The starting design is a 65-residue minibinder that lays two helices against RsmD, a 16S rRNA (guanine(966)-N(2))-methyltransferase from Ichthyocystis. All structures and binding effects here are computed, not measured, and may be mistaken.

Target sequence, possibly a single domain: MGRLVIHGGRWRSRAISFIDDTSVRPTPVRLRETLFNWLGQDLSGLQCLDLFAGSGILAFEALSRGAAGAAFVDNDPRAIIGVHRAVVDLQTENNTKIFRRDATSFLRSFKDSSLHYDIVFLDPPFGMDSLLLDSILLLEKKLIFGSVVYVESPISVCLSNVWHLLKRKKVASVFGSLWRLGCRG

Starting binder: MRRYRLRYEFDPADREYVERKLRGASDFLDFRVRPNGPSSVTLIFESREDYDIAVLLLEFMSLRR

Folding the sequences together gives this model.
Amino acid sequence: MGRLVIHGGRWRSRAISFIDDTSVRPTPVRLRETLFNWLGQDLSGLQCLDLFAGSGILAFEALSRGAAGAAFVDNDPRAIIGVHRAVVDLQTENNTKIFRRDATSFLRSFKDSSLHYDIVFLDPPFGMDSLLLDSILLLEKKLIFGSVVYVESPISVCLSNVWHLLKRKKVASVFGSLWRLGCRG
Amino acid sequence: MRRYRLRYEFDPADREYVERKLRGASDFLDFRVRPNGPSSVTLIFESREDYDIAVLLLEFMSLRR
């Protein structure tokens, strides 16, 4: 059993547990700190999607900082079990949803421009470049304009011109970048 | 039709926690709950995969922290 600590908001210093015999790769602590400095300390009213949830730490951090709700998507039962325990332990069932599904299958189930999330965390397993690309292309079609997407990757990604790069940072061997979907339809 | 039954005994003091656990689990597992008594239920699955996940879930959530 692994543990991750929430860094800010109402659950600061609370630990969430996860099954650490999975291939879950936690976001580097420094990069998670940087991400939430970019997003801000008060995320009130925002809806978040953790598209490759793993431990769920990014969405839990957002909820701790006041996000109105979060959805967790992962196809690994061990990740889903861990996220479920954390949701129950933090008593956040009323504003969270858990989907045991493939990220691309989840995204394909929405009509174009109908996916209403303000912040999307896109952190697929490293070495799955086609999954990352497919997810970005689906988000481009499905997500409402003006939404922000965080991408975590071992390489510096370059997205199409409908995405506006807001921030980028490398920590150790990991790039984190924040993008806004910019075209109005 | 094959069914998989999981008998789950729990501390009566944990009833509320168990109810929240099972209610939330129904979002990602397909099962029915049959009460056996005040601190005992049987979970009934149509899928072996969902049964195996439920066994792991109950074991993991019993690790108190």
């Amino acid at each position: 059993m692994g543990r991750l600590v929430i860094h800010g908001g109402r659950w600061r210093s609370r630990a969430i547990s996860f099954i650490d015999d999975t291939s879950v790769r936690p976001t580097p602590v420094r990069l998670r700190e940087t991400l939430f400095n970019w997003l801000g300390q008060d995320l009130s009213g925002l809806q978040c999607l953790d598209l490759f949830a793993g431990s769920g730490i990014l969405a839990f951090e957002a909820l701790s900082r006041g996000a109105a709700g979060a959805a967790f998507v992962d196809n690994d039962p061990r990740a889903i079990i861990g996220v479920h325990r954390a949701v129950v332990d933090l008593q956040t069932e009323n504003n969270t949803k858990i989907f045991r599904r493939d990220a691309t299958s989840f995204l394909r189930s929405f009509k174009d421009s109908s996916l209403h999330y303000d912040i999307v965390f896109l952190d697929p397993p490293f070495g799955m470049d086609s999954l990352l690309l497919d997810s970005i292309l689906l988000l481009e079609k499905k997500l409402i304009f003006g939404s922000v997407v965080y991408v975590e990757s071992p390489i510096s990604v370059c997205l199409s011109n409908v995405w506006h790069l807001l921030k980028r940072k490398k920590v150790a061997s990991v790039f984190g970048s924040l993008w806004r979907l910019g075209c109005r339809g | 039709m094959r069914r998989y039954r999981l008998r789950y005994e729990f501390d009566p003091a944990d009833r509320e926690y168990v109810e929240r656990k099972l209610r939330g689990a129904s979002d990602f597992l397909d099962f029915r709950v049959r009460p056996n008594g005040p601190s005992s239920v049987t979970l009934i699955f149509e899928s072996r995969e969902d049964y195996d996940i439920a066994v792991l879930l109950l074991e993991f959530m019993s690790l108190r922290r």

The interface centres on the target helix running from Pro77 to Asp89. From the binder's first helix, Tyr17 and Arg20 rest on target Val88, while Phe28 lies against Ile80, His84 and Ile98. The second helix contributes a hydrophobic row of Ile53, Leu56, Leu57, Phe60 and Met61, mostly around target Ile81, His84 and Arg85. Binder Glu49 and Asp50 form salt bridges with target Arg100. Each round is compared with the incumbent, the best design so far.

Round 1 enters R20Q, E49L and L57I; relative to the incumbent, predicted binding deteriorates sharply. No reliable pose emerges. Binder Arg20 pairs with target Glu93 and Glu49 with Arg100, so the edits remove two charged partners while reshaping a side chain that rests on Ile81 and His84. Any of these could be responsible.

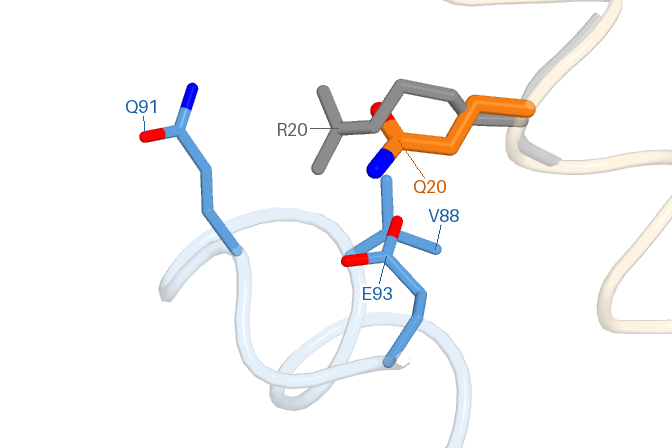
R20Q, overlaid on the earlier pose near target Val88, Gln91 and Glu93, with the old side chain gray, the new one orange and target residues blue. These views use one predicted model apiece and draw its polar contacts as dashes; the description keeps to bonds found in a majority of the models.

Should round 2's D27E, L29F and L63E be adopted, the target is expected to be held far more weakly. Binder Asp27 only grazes target Ile98, Leu29 grazes Arg100, and Leu63 hydrogen-bonds to Arg85 through its backbone. The variant cannot be placed with confidence, and these modest contacts do not explain why.

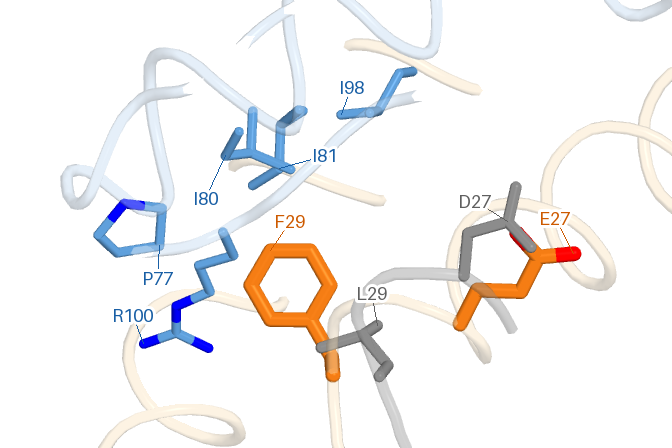
L29F and D27E with target Pro77, Ile80, Ile81, Ile98 and Arg100.

In round 3, the computed affinity of the R20V, D27V and R65I variant comes out far behind the incumbent's, without a dependable pose. Binder Arg65 has no steady contact to lose, but valine at 20 cannot reproduce arginine's salt bridge to target Glu93 or its hydrogen bond to the Val88 backbone. That is a plausible cause, though not an isolated one.

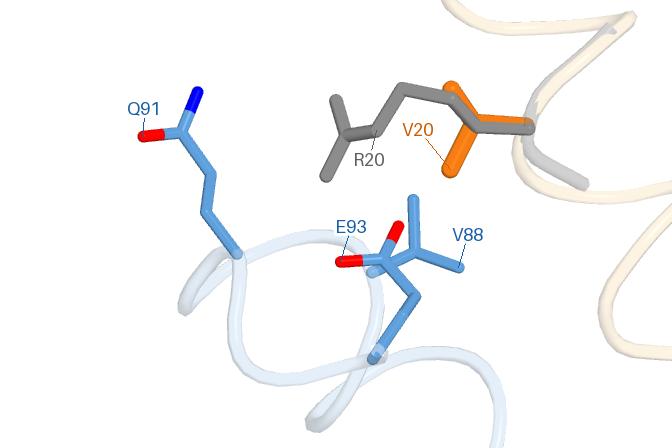
R20V, overlaid on the earlier pose, with target Val88, Gln91 and Glu93.

Round 4's A25K variant greatly underperforms the incumbent in predicted binding. Binder Ala25 just brushes target His84, and with lysine there the complex has no trustworthy pose. A long, charged side chain may not fit where a methyl group does.

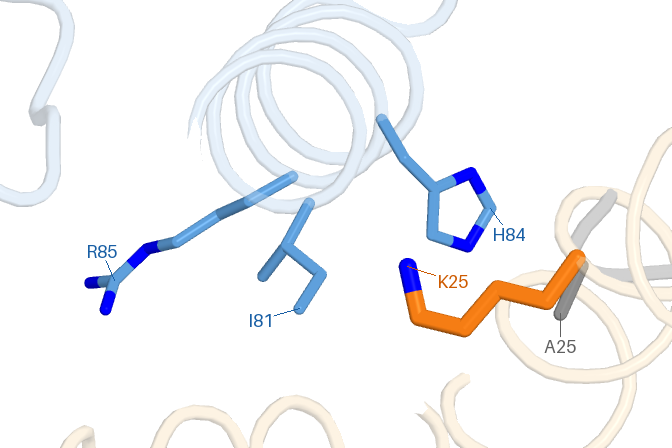
A25K, overlaid on the earlier pose, with target Ile81, His84 and Arg85.

In round 5, L57M in the binder strengthens modelled binding. Methionine packs against target Ile81 and His84, just as leucine does. With the partners unchanged, the gain may come from fit: an unbranched, flexible side chain can follow a surface that a branched one meets less closely. This variant becomes the incumbent.

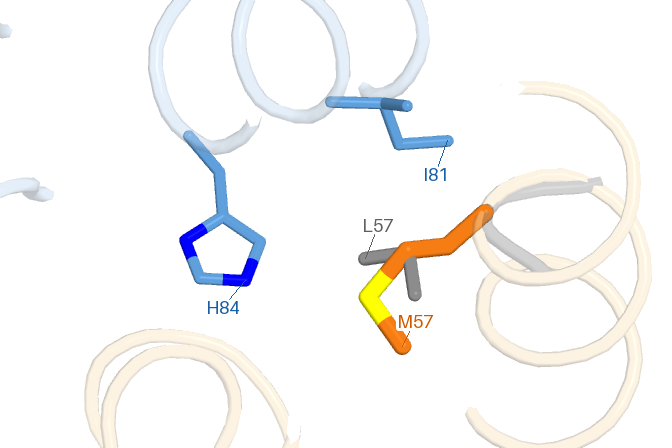
L57M with target Ile81 and His84.

Round 6 brings F60H, and predicted binding deteriorates. Binder Phe60 spans target Met1, Ser17, Phe18, Ile19, Ile81 and Arg85. Histidine keeps the backbone hydrogen bond to Arg85 but packs only on Ile19 and Ile81, while binder Leu56 trades target Ile19 for Arg78. The smaller, more polar ring seems to fill this largely hydrophobic site less well.

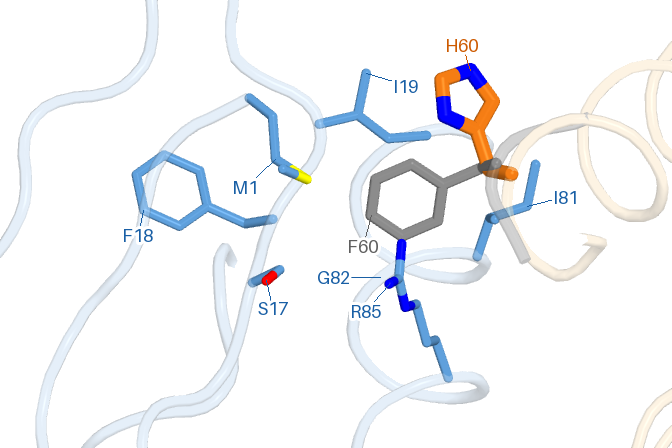
F60H with target Met1, Ser17, Phe18, Ile19, Ile81, Gly82 and Arg85.

If A25L is adopted in round 7, the model holds the target much more weakly. Alanine's light touch on target His84 gives way to no credible pose. Since leucine fares as badly as lysine, size is a likelier problem than charge at binder position 25.

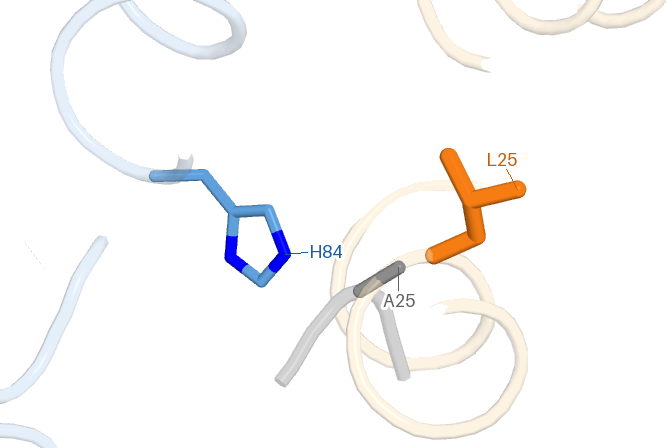
A25L with target His84.

The predicted affinity of round 8's G24N variant comes out far behind. Binder Gly24 hardly meets target His84, whereas asparagine hydrogen-bonds to it and packs on His84, Val88 and Glu93. More contacts need not mean a better design: glycine may let the helices approach closely, and burying a polar amide can cost more than its hydrogen bond repays.

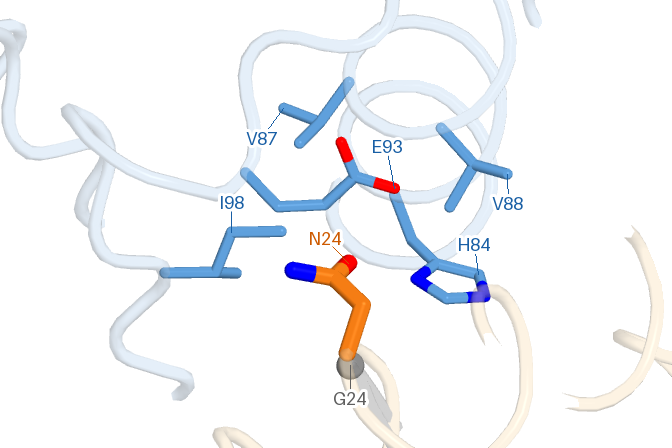
G24N with target His84, Val87, Val88, Glu93 and Ile98.

Round 9's R65W variant roughly parallels the incumbent in computed binding. Neither arginine nor tryptophan at the binder's last position makes steady contact with the target, which may explain why so different a side chain matters so little. The incumbent stays, with L57M as its only edit.

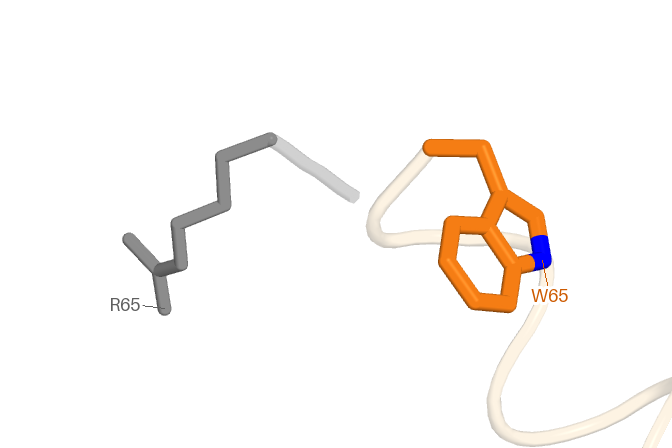
R65W, with the old binder overlaid on the new pose and no target residue close enough to draw.

In round 10, F28H greatly weakens predicted binding. In the incumbent, binder Phe28 packs on target Ile80 and His84, and its backbone hydrogen-bonds to Arg100. The histidine variant finds no convincing pose. As at position 60, a polar ring appears to be a poor substitute for a hydrophobic one.

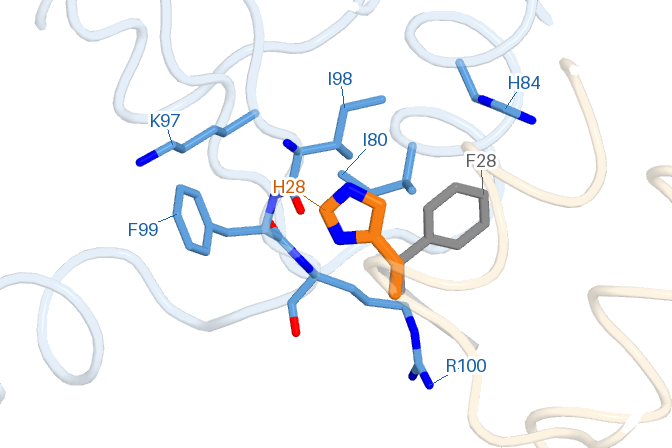
F28H, overlaid on the earlier pose, with target Ile80, His84, Lys97, Ile98, Phe99 and Arg100.

Round 11 combines Y17F, L56Y and R65L, and modelled binding falls steeply. Binder Phe17 keeps tyrosine's contact with target Val88. Tyr56 adds Arg78 to leucine's partners, Ile19 and Ile81, and the previously unengaged position 65 now packs on Met1, Ser17 and Arg85. These added contacts do not account for the decline, and no single edit can be blamed.

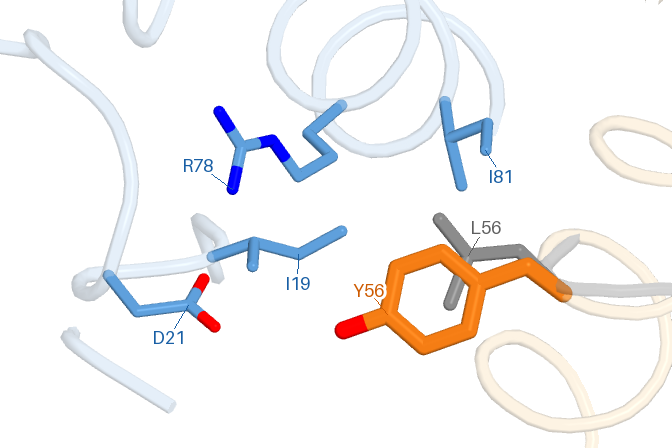
L56Y with target Ile19, Asp21, Arg78 and Ile81.

With round 12's L29I, I53L and L56F, the target is predicted to be held far more weakly. Binder position 29 loses its faint touch on target Arg100. Leu53 keeps Pro77 but gives up isoleucine's contacts with Ile81 and Arg100, and the salt bridge from binder Asp50 to Arg100 disappears. Phe56 reaches target Arg78, as tyrosine does. Loosening around Arg100 may matter, and an aromatic ring at 56 may crowd the site, but the effects cannot be separated.

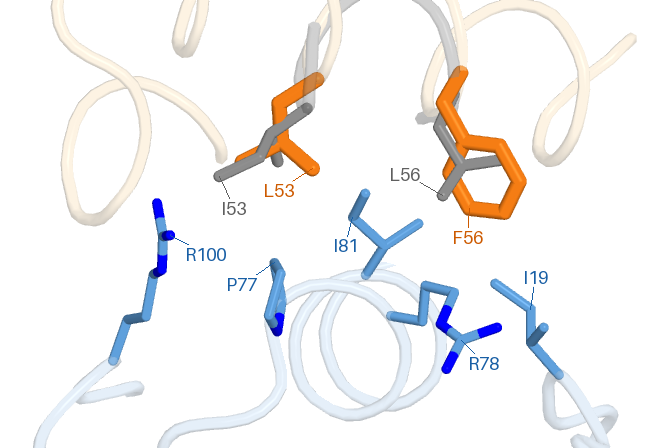
I53L and L56F with target Ile19, Pro77, Arg78, Ile81 and Arg100.

In round 13, the computed affinity of the R20W, F28L and F60M variant trails the incumbent's by a wide margin, and its pose is uncertain. The edits remove the charge that pairs with target Glu93, the ring against Ile80 and His84, and the ring that reaches from Met1 to Arg85. Staying hydrophobic at binder positions 28 and 60 does not rescue this combination.

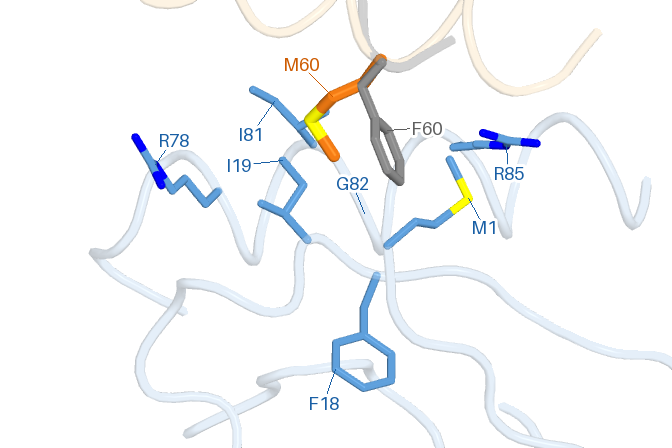
F60M, overlaid on the earlier pose, with target Met1, Phe18, Ile19, Arg78, Ile81, Gly82 and Arg85.

Round 14's R5Y, L63K and R64P variant outperforms the incumbent in predicted binding. Binder position 5 lies in a strand and the other two in the tail, and none touches the target steadily before or after, so contacts offer no explanation. Proline might restrain the tail, but that is conjecture. All three edits join L57M in the new incumbent.

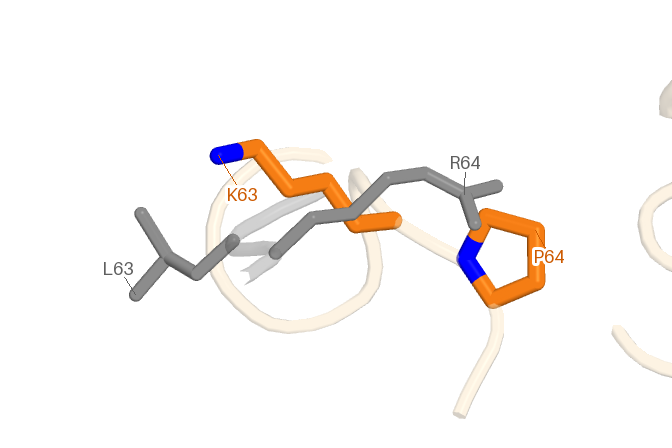
L63K and R64P, with the old binder overlaid on the new pose and no target residue close enough to draw.

In round 15, K21A strengthens predicted binding. Binder position 21 hydrogen-bonds to target His84 through its backbone, so alanine keeps that bond. The binder's tail now engages too: Lys63 packs on target Met1, and the backbones of Lys63 and Pro64 hydrogen-bond to Arg85. Removing a long, positive side chain near His84 and Arg85 may let the binder settle more closely. The edit is kept.

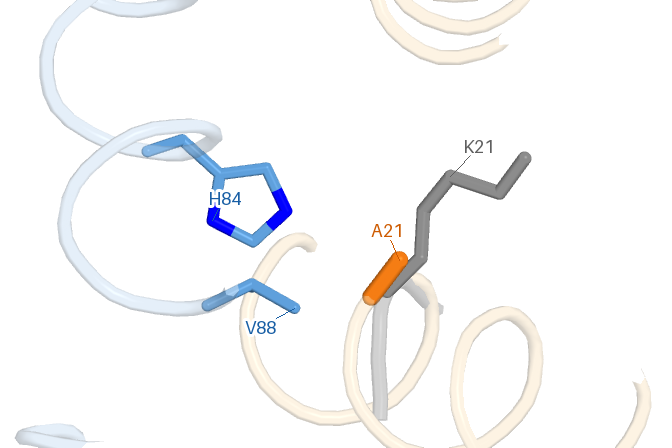
K21A with target His84 and Val88.

The best design overall carries R5Y, K21A, L57M, L63K and R64P. It is predicted to bind far better than the start, with a confidently modelled interface in which binder Arg65 also forms a salt bridge with target Asp89 and a backbone hydrogen bond to Arg3.

Final binder: MRRYYLRYEFDPADREYVERALRGASDFLDFRVRPNGPSSVTLIFESREDYDIAVLMLEFMSKPR

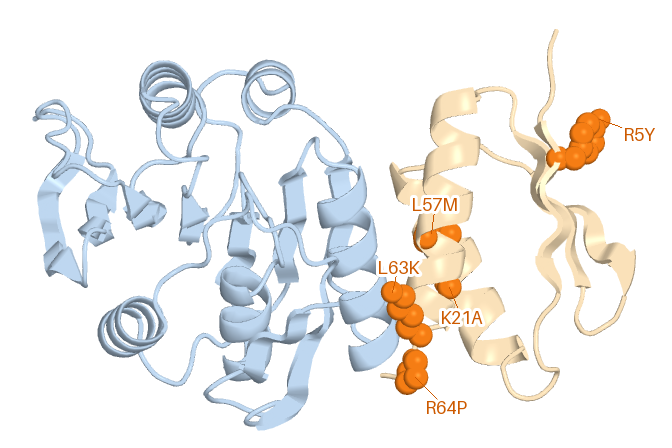
The whole final complex, with the target pale blue, the binder pale orange and side chains that differ from the start as orange spheres.

For this target, the predictions favor a well-fitted hydrophobic surface around Ile80, Ile81 and His84, extending toward Ile19. On the binder, that means phenylalanine rather than histidine at 28 and 60, and methionine over leucine at 57. Where the first helix faces target His84, they favor small residues: alanine at 21 and 25, and glycine at 24.

The best model also keeps binder Ile53 and Leu56 in the hydrophobic row, Tyr17 and Met61 on target Val88, Arg20 paired with Glu93, and Glu49 and Asp50 paired with Arg100. None of these is tested alone, so retaining them is prudent rather than proven. The tail appears to allow more variation, with Lys63 and Pro64 favored as part of a group. Above all, the predictions argue against added bulk at 24 and 25, polar rings at the hydrophobic anchors, and treating extra contacts as evidence of a better design.